Mutating a minibinder against a polyhydroxyalkanoic acid system protein

Our target is a polyhydroxyalkanoic acid system protein from Planctomycetia.

Target sequence: MPKVSVHVAHDKQPDDALAIVQPALEKTVRDFQGRDLEVDWQDTRGTFSFKSMAFTIKGHVAIQDEAVVVDIDLPFAAMMFKEKAEKALKKNISRAFEQA

Starting minibinder: SDAEFERFFEQLVDDDDDPEELRRGRRAARRAIRILEASGDDSPATRERLRQLKLGVRQGRIFLRVVERYNRRRAAQ

This is the structural model for those sequences.
Amino acid sequence: MPKVSVHVAHDKQPDDALAIVQPALEKTVRDFQGRDLEVDWQDTRGTFSFKSMAFTIKGHVAIQDEAVVVDIDLPFAAMMFKEKAEKALKKNISRAFEQA
Amino acid sequence: SDAEFERFFEQLVDDDDDPEELRRGRRAARRAIRILEASGDDSPATRERLRQLKLGVRQGRIFLRVVERYNRRRAAQ
């Protein structure tokens, strides 16, 4: 199963980083015409899912002391979008931390 | 249908889409198909993986057409 993995450095406290990351994930899902985004946070780790076209996309987010890590499992049919997804996710998260 | 995929891709395409990255990905998928077909493995798991790879190659061709059209429109402005 192809995986998107993005690692973005930050200098925020964990609760502040979580508050910054949530809207960035929402924007990225919108950029891919996604719907029904659900995020289940347990402390500084989250599991999320959303739908795009006929796919259900799942992933994990972890707020670490100095970085945010996001992992997404892509269906094989979407493997050609891996690099586009990595670029968009990194861009949206990086911009969110710059504007905070 | 191909028309539905094309309409979806027209809403997805942006300035950051690179045709060569997409061509590279499609070439890799086509090679994987050739390897799996030559392997002689007819298991259900391999049949499903082949189905998904072939769908991805078809969708990738449609997206490439959309990206190239988008880039031509941008260049004309």
């Amino acid at each position: 199963m192809p995986k998107v993995s993005v690692h973005v450095a930050h200098d925020k406290q964990p609760d502040d980083a979580l508050a910054i990351v949530q809207p960035a994930l929402e924007k990225t899902v919108r950029d891919f015409q996604g719907r029904d985004l659900e995020v289940d946070w347990q402390d500084t780790r989250g599991t999320f899912s959303f739908k795009s076209m006929a796919f259900t996309i799942k992933g994990h987010v972890a707020i670490q002391d100095e970085a945010v890590v996001v992992d997404i499992d892509l269906p094989f049919a979407a493997m050609m979008f891996k690099e586009k997804a990595e670029k968009a996710l990194k861009k949206n998260i990086s911009r969110a931390f710059e504007q905070a | 249908s191909d028309a539905e995929f094309e309409r979806f891709f027209e809403q997805l395409v942006d300035d950051d889409d690179d045709p060569e990255e997409l061509r590279r990905g499609r070439r890799a998928a086509r090679r994987a198909i050739r390897i799996l077909e030559a392997s002689g493995d007819d298991s259900p798991a391999t049949r499903e993986r082949l189905r998904q790879l072939k769908l991805g190659v078809r969708q990738g061709r449609i997206f490439l057409r959309v990206v190239e059209r988008y880039n031509r429109r941008r260049a004309a402005q």

Every structure and every effect on binding that follows is computed, and none has been measured.

Step 1. We begin with R24D, and the predicted call is no difference. Arg24, on the binder's second helix, forms a salt bridge with Glu83 of the target. Aspartate reverses the charge and finds no lasting partner, and the binder's Glu21 also stops resting against Glu83. We might expect a penalty, but salt bridges exposed to water often contribute little, and that may be the case here. We stay with the starting design.

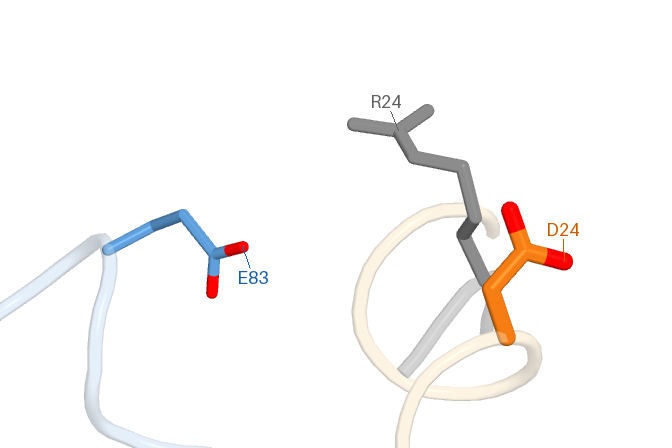
R24D beside target Glu83, with the old side chain in gray, the new one in orange and the target residue in blue. Here and below, any dashes link polar atoms that lie close in one sampled model; the discussion ignores those that don't recur across predictions.

Step 2. With L12K, the complex is predicted to hold together less tightly than with the best design so far. Leu12, on the binder's first helix, sits against the target's Phe32, Phe81 and Lys84, and makes a backbone hydrogen bond with that lysine. The variant cannot be placed on the target with any confidence, so we have no new contacts to read. The likely trouble is a positive charge pushed between aromatic rings and next to another positive charge. Leucine stays.

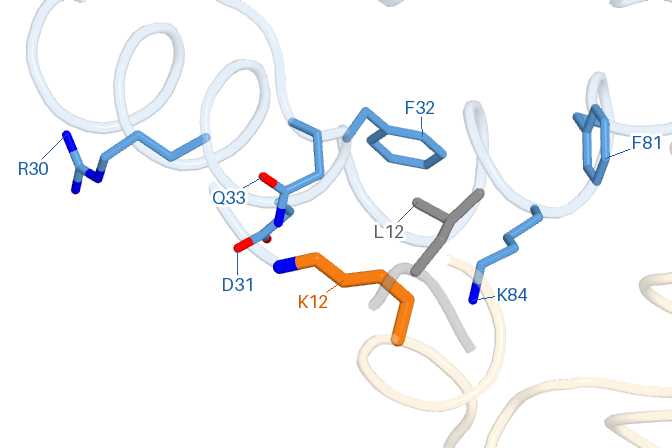
L12K, with target residues including Phe32, Gln33, Phe81 and Lys84.

Step 3. We set Q59M against the best design so far, and its computed binding is superior. Gln59, on the binder's third helix, only grazes the target's Phe55, Ala77 and Met80. Methionine is similar in length but nonpolar, and it settles against Phe55 and Met80, which suggests that this greasy patch suits it better than an amide. Elsewhere, binder Leu55 now meets target Phe55 and binder Gln11 hydrogen-bonds to target Gln33, while binder Glu21 loses its salt bridge to target Lys87. We carry Q59M forward.

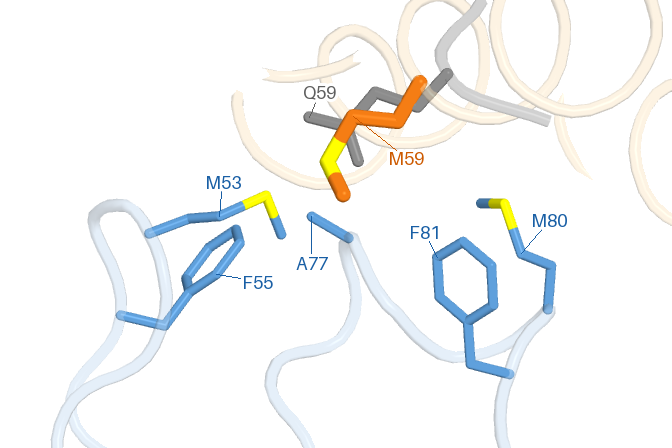
Q59M among target Met53, Phe55, Ala77, Met80 and Phe81.

Step 4. For Q11N, the prediction is no difference. This mutation on the binder's first helix keeps the amide but shortens its reach by a carbon. Where glutamine makes the hydrogen bond we just saw with target Gln33, asparagine hardly makes contact. That bond appears to be worth little, perhaps because water can satisfy both amides just as well. The mutation is not kept.

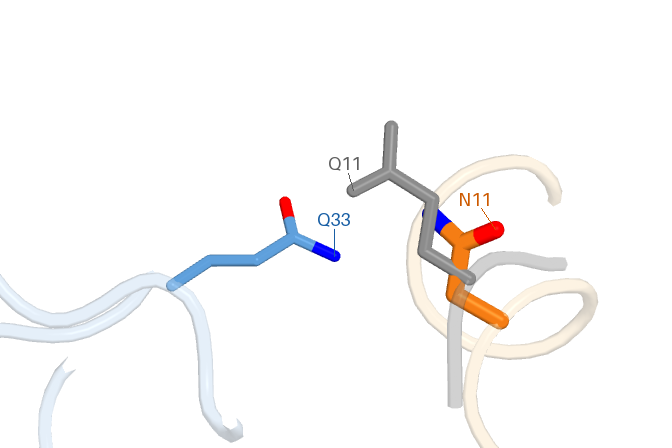
Q11N next to target Gln33.

Step 5. The F63M variant is expected to bind about as tightly as the best design so far. Phe63, on the binder's third helix, lies against target Phe81, whereas methionine only brushes the target's Met80 and Lys84. Meanwhile, the binder's Phe8 picks up contact with Phe81. One reading is that one ring stands in for the other, leaving this hydrophobic spot covered. With nothing gained, we retain Phe63.

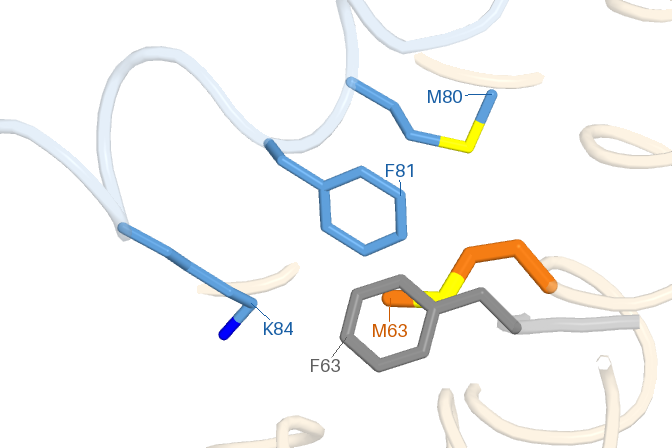
F63M near target Met80, Phe81 and Lys84.

Step 6. We compare L55F with the best design so far, and its modelled binding comes out inferior. Leu55, on the binder's third helix, rests on the target's Phe55 and Ala77, and the new phenylalanine touches the same residues. But look one helical turn along: binder Met59 loses its contact with target Phe55. The larger ring seems to crowd out a useful neighbor without reaching any new partner. We keep the leucine.

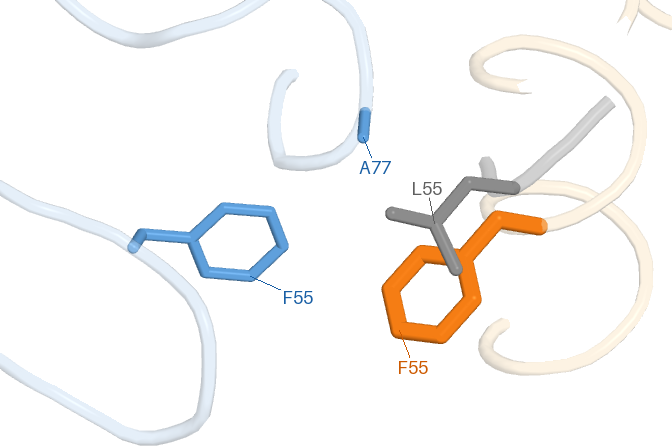
L55F with target Phe55 and Ala77.

Step 7. Next is L53A, and the computed call is no difference. Leu53, also on the binder's third helix, leans on Phe76 in a loop of the target. Alanine scarcely reaches that ring. Trimming a hydrophobic contact often has a cost, so we infer that this one is peripheral in the present design. Leu53 remains.

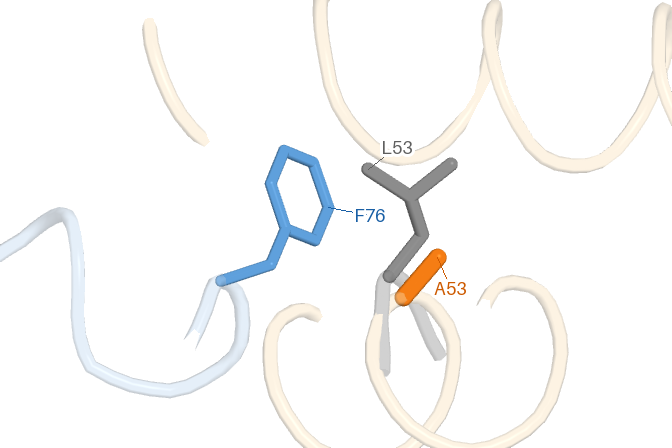
L53A beside target Phe76.

Step 8. With D16G, the complex is predicted to be about as tight as with the best design so far. Asp16 sits in the loop between the binder's first and second helices. It pairs with target Lys91 in the starting model and with target Lys87 in the current one, while glycine holds no steady contact at all. A salt bridge that switches partners and can be removed without apparent cost is probably a loose one. We leave Asp16 in place.

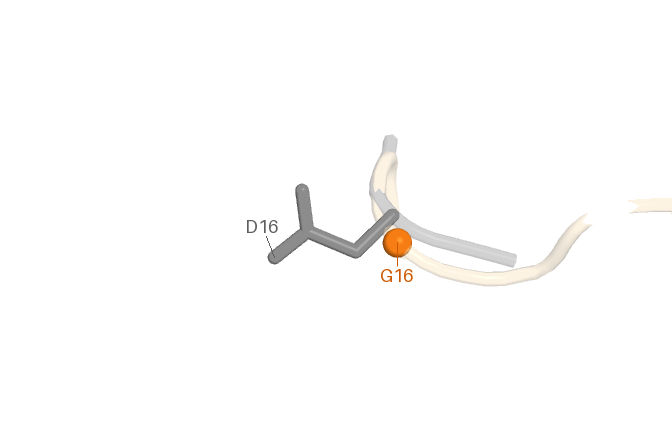
D16G, with the old binder laid onto the new pose and no target residue near enough to draw.

Step 9. Q11G/G25A is set against the best design so far, and its predicted binding is superior. On the binder's first helix, Gly11 gives up the hydrogen bond to target Gln33, while nearby Phe8 gains a backbone hydrogen bond with that same residue. On the second helix, Gly25 has no lasting contact, but the methyl group of Ala25 reaches target Met80. Alanine also generally steadies a helix better than glycine does. Either change could matter, and because they arrive together we cannot divide the credit. Both go forward.

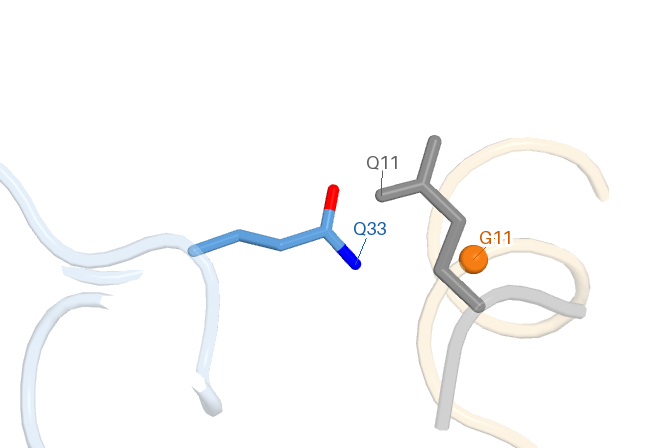
Q11G, one of this step's two mutations, beside target Gln33.

Step 10. For F8V, the predicted call is worse. Phe8, on the binder's first helix, packs against the target's Gln33 and Met53. Valine still touches both, but the backbone hydrogen bond with Gln33 disappears, as does a contact between binder Leu22 and target Met80. A small side chain branched close to the backbone covers less surface and is less at home in a helix, so it may seat the binder less well. Phe8 stays.

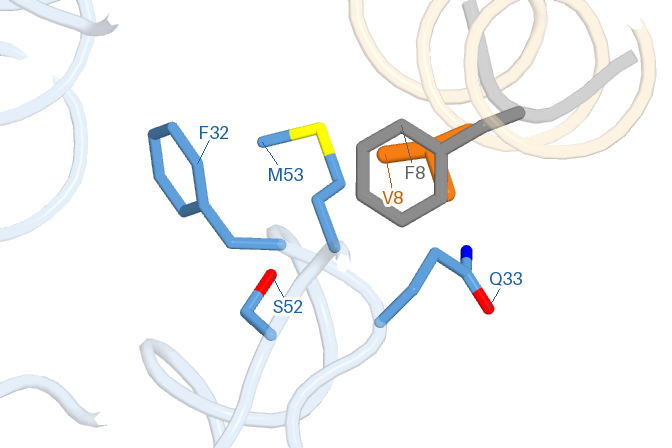
F8V with target Phe32, Gln33, Ser52 and Met53.

Step 11. The Q52W variant is predicted to bind far less tightly than the best design so far. Gln52, on the binder's third helix, hydrogen-bonds to the backbone of a target loop, at Ala77 in the current model. Tryptophan trades that bond for packing against the target's Phe55 and Ala77, and binder Phe8 loses its backbone hydrogen bond with target Gln33. So new hydrophobic contact is no guarantee of a gain. The bulky ring plausibly deprives the loop of a polar partner and shifts the binder as well. We retain glutamine.

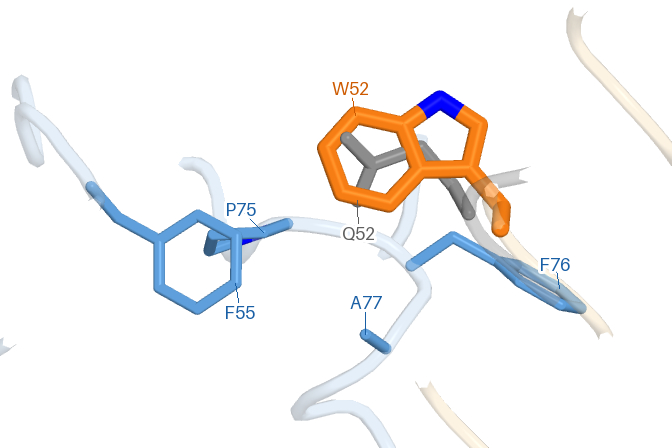
Q52W near target Phe55, Pro75, Phe76 and Ala77.

Step 12. We put A32M up against the best design so far, and its computed binding is superior. Ala32, on the binder's second helix, makes no sustained contact with the target. Methionine reaches across to the target's Phe76 and Met79, and the salt bridge between binder Glu21 and target Lys87 returns. A long, flexible, nonpolar side chain seems well suited to covering hydrophobic surface that alanine cannot reach. We adopt A32M.

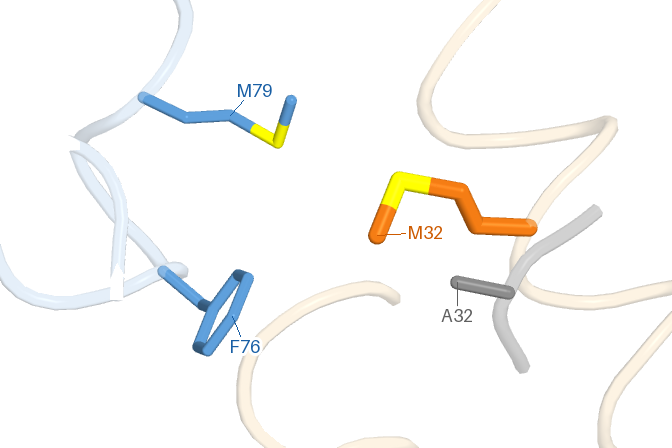
A32M with target Phe76 and Met79.

Step 13. Now R49T, and the modelled call is better. Arg49, on the binder's third helix, lies against target Phe76, and threonine does the same, so the contacts do not explain the gain. A compact, uncharged side chain may simply be cheaper to hold against this ring than a long, charged one, but that is a guess. Thr49 goes forward.

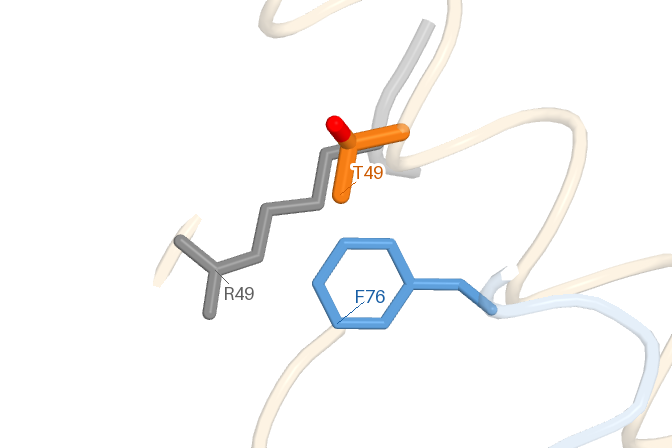
R49T beside target Phe76.

Step 14. With D14N, the complex is expected to be tighter than with the best design so far. Asp14, in the loop after the binder's first helix, forms a salt bridge with target Lys84. Asparagine has much the same shape without the charge and only skims the lysine, while binder Leu22 gains contact with target Met80. Why should losing a salt bridge help? This loop is crowded with aspartates, so removing a charge may ease repulsion within the binder, though the contacts cannot confirm that. We keep D14N.

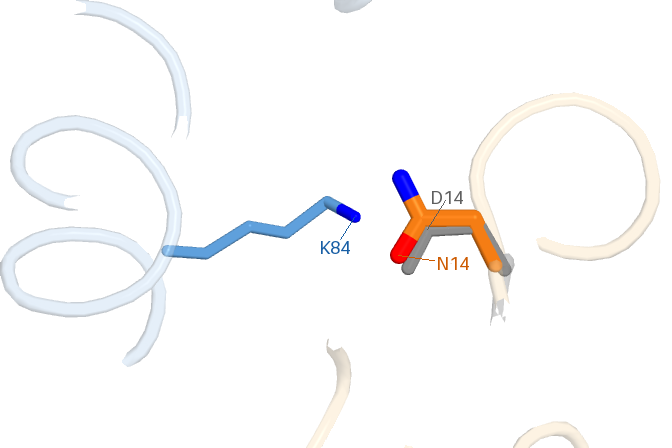
D14N next to target Lys84.

Step 15. A45E is compared with the best design so far, and its predicted binding is indistinguishable. At this position on the binder's third helix, neither alanine nor glutamate makes steady contact with the target, so the added charge presumably sits in water. Binder Leu22 slips off target Met80 with no evident penalty, which cautions us against reading much into that contact. Ala45 remains.

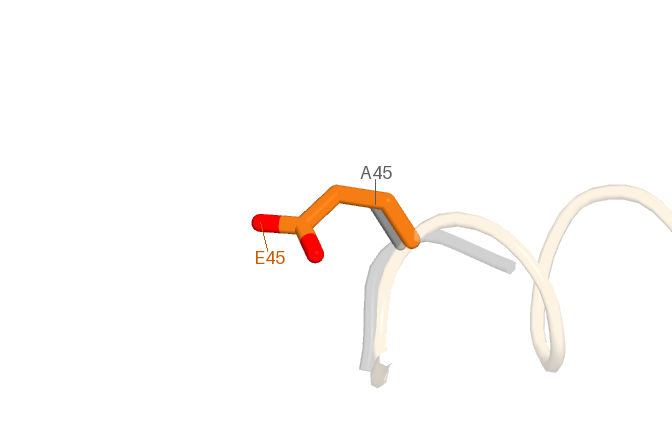
A45E, with no target residue close enough to be shown.

Step 16. For F8I, the computed call is worse. Isoleucine on the binder's first helix still touches target Met53, but it loses both the packing and the backbone hydrogen bond that Phe8 has with target Gln33. Binder Met59 also comes away from target Ala77. Valine and isoleucine are both hydrophobic and both fall short, suggesting that this position needs the ring's size and shape, or dislikes branching near the backbone. We keep Phe8.

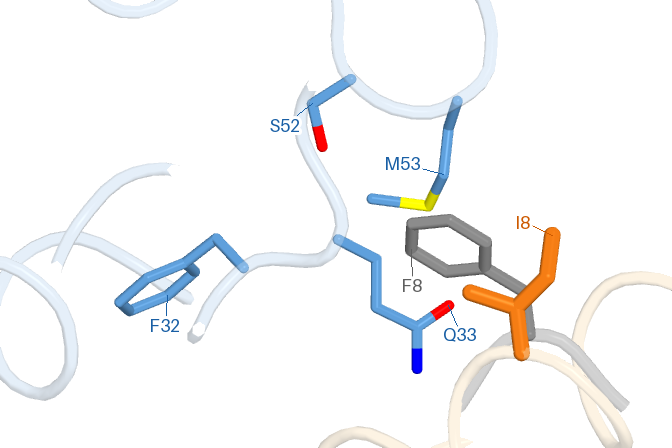
F8I with target Phe32, Gln33, Ser52 and Met53.

The best design overall is the one from step 14, carrying Q11G/D14N/G25A/A32M/R49T/Q59M. It is predicted to bind far better than the starting design, and its interface is modelled with confidence.

Final minibinder: SDAEFERFFEGLVNDDDDPEELRRARRAARRMIRILEASGDDSPATRETLRQLKLGVRMGRIFLRVVERYNRRRAAQ

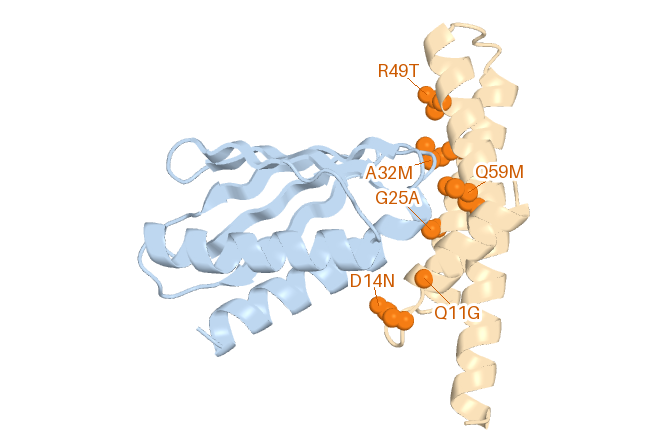
The whole final complex, with the target in pale blue, the binder in pale orange and the side chains that differ from the start as orange spheres.

So what does this target want? The predictions favor well-fitted nonpolar side chains from all three binder helices. On the first, they favor an aromatic ring at position 8, against the target's Gln33 and Met53, and leucine at 12, against its Phe32, Phe81 and Lys84. On the second, they favor methionine at 32, covering target Phe76 and Met79. Alanine at 25 meets target Met80, though its benefit is seen only together with glycine at 11. On the third, they favor compact threonine at 49 by target Phe76, leucine at 55 by target Ala77, and methionine at 59 against target Phe55. Position 52 is best left as glutamine, a polar partner for the target backbone around Phe76 and Ala77.

Charge pairing appears to matter less. The binder's Asp17 and Glu21 pair with the target's Lys84 and Lys87 in the final model, but the salt bridges from binder positions 16 and 24 look dispensable, and neutral asparagine is preferred at 14. What the predictions tell us to avoid in the binder is lysine at 12, valine or isoleucine at 8, a bulky ring at 55 and, above all, tryptophan at 52.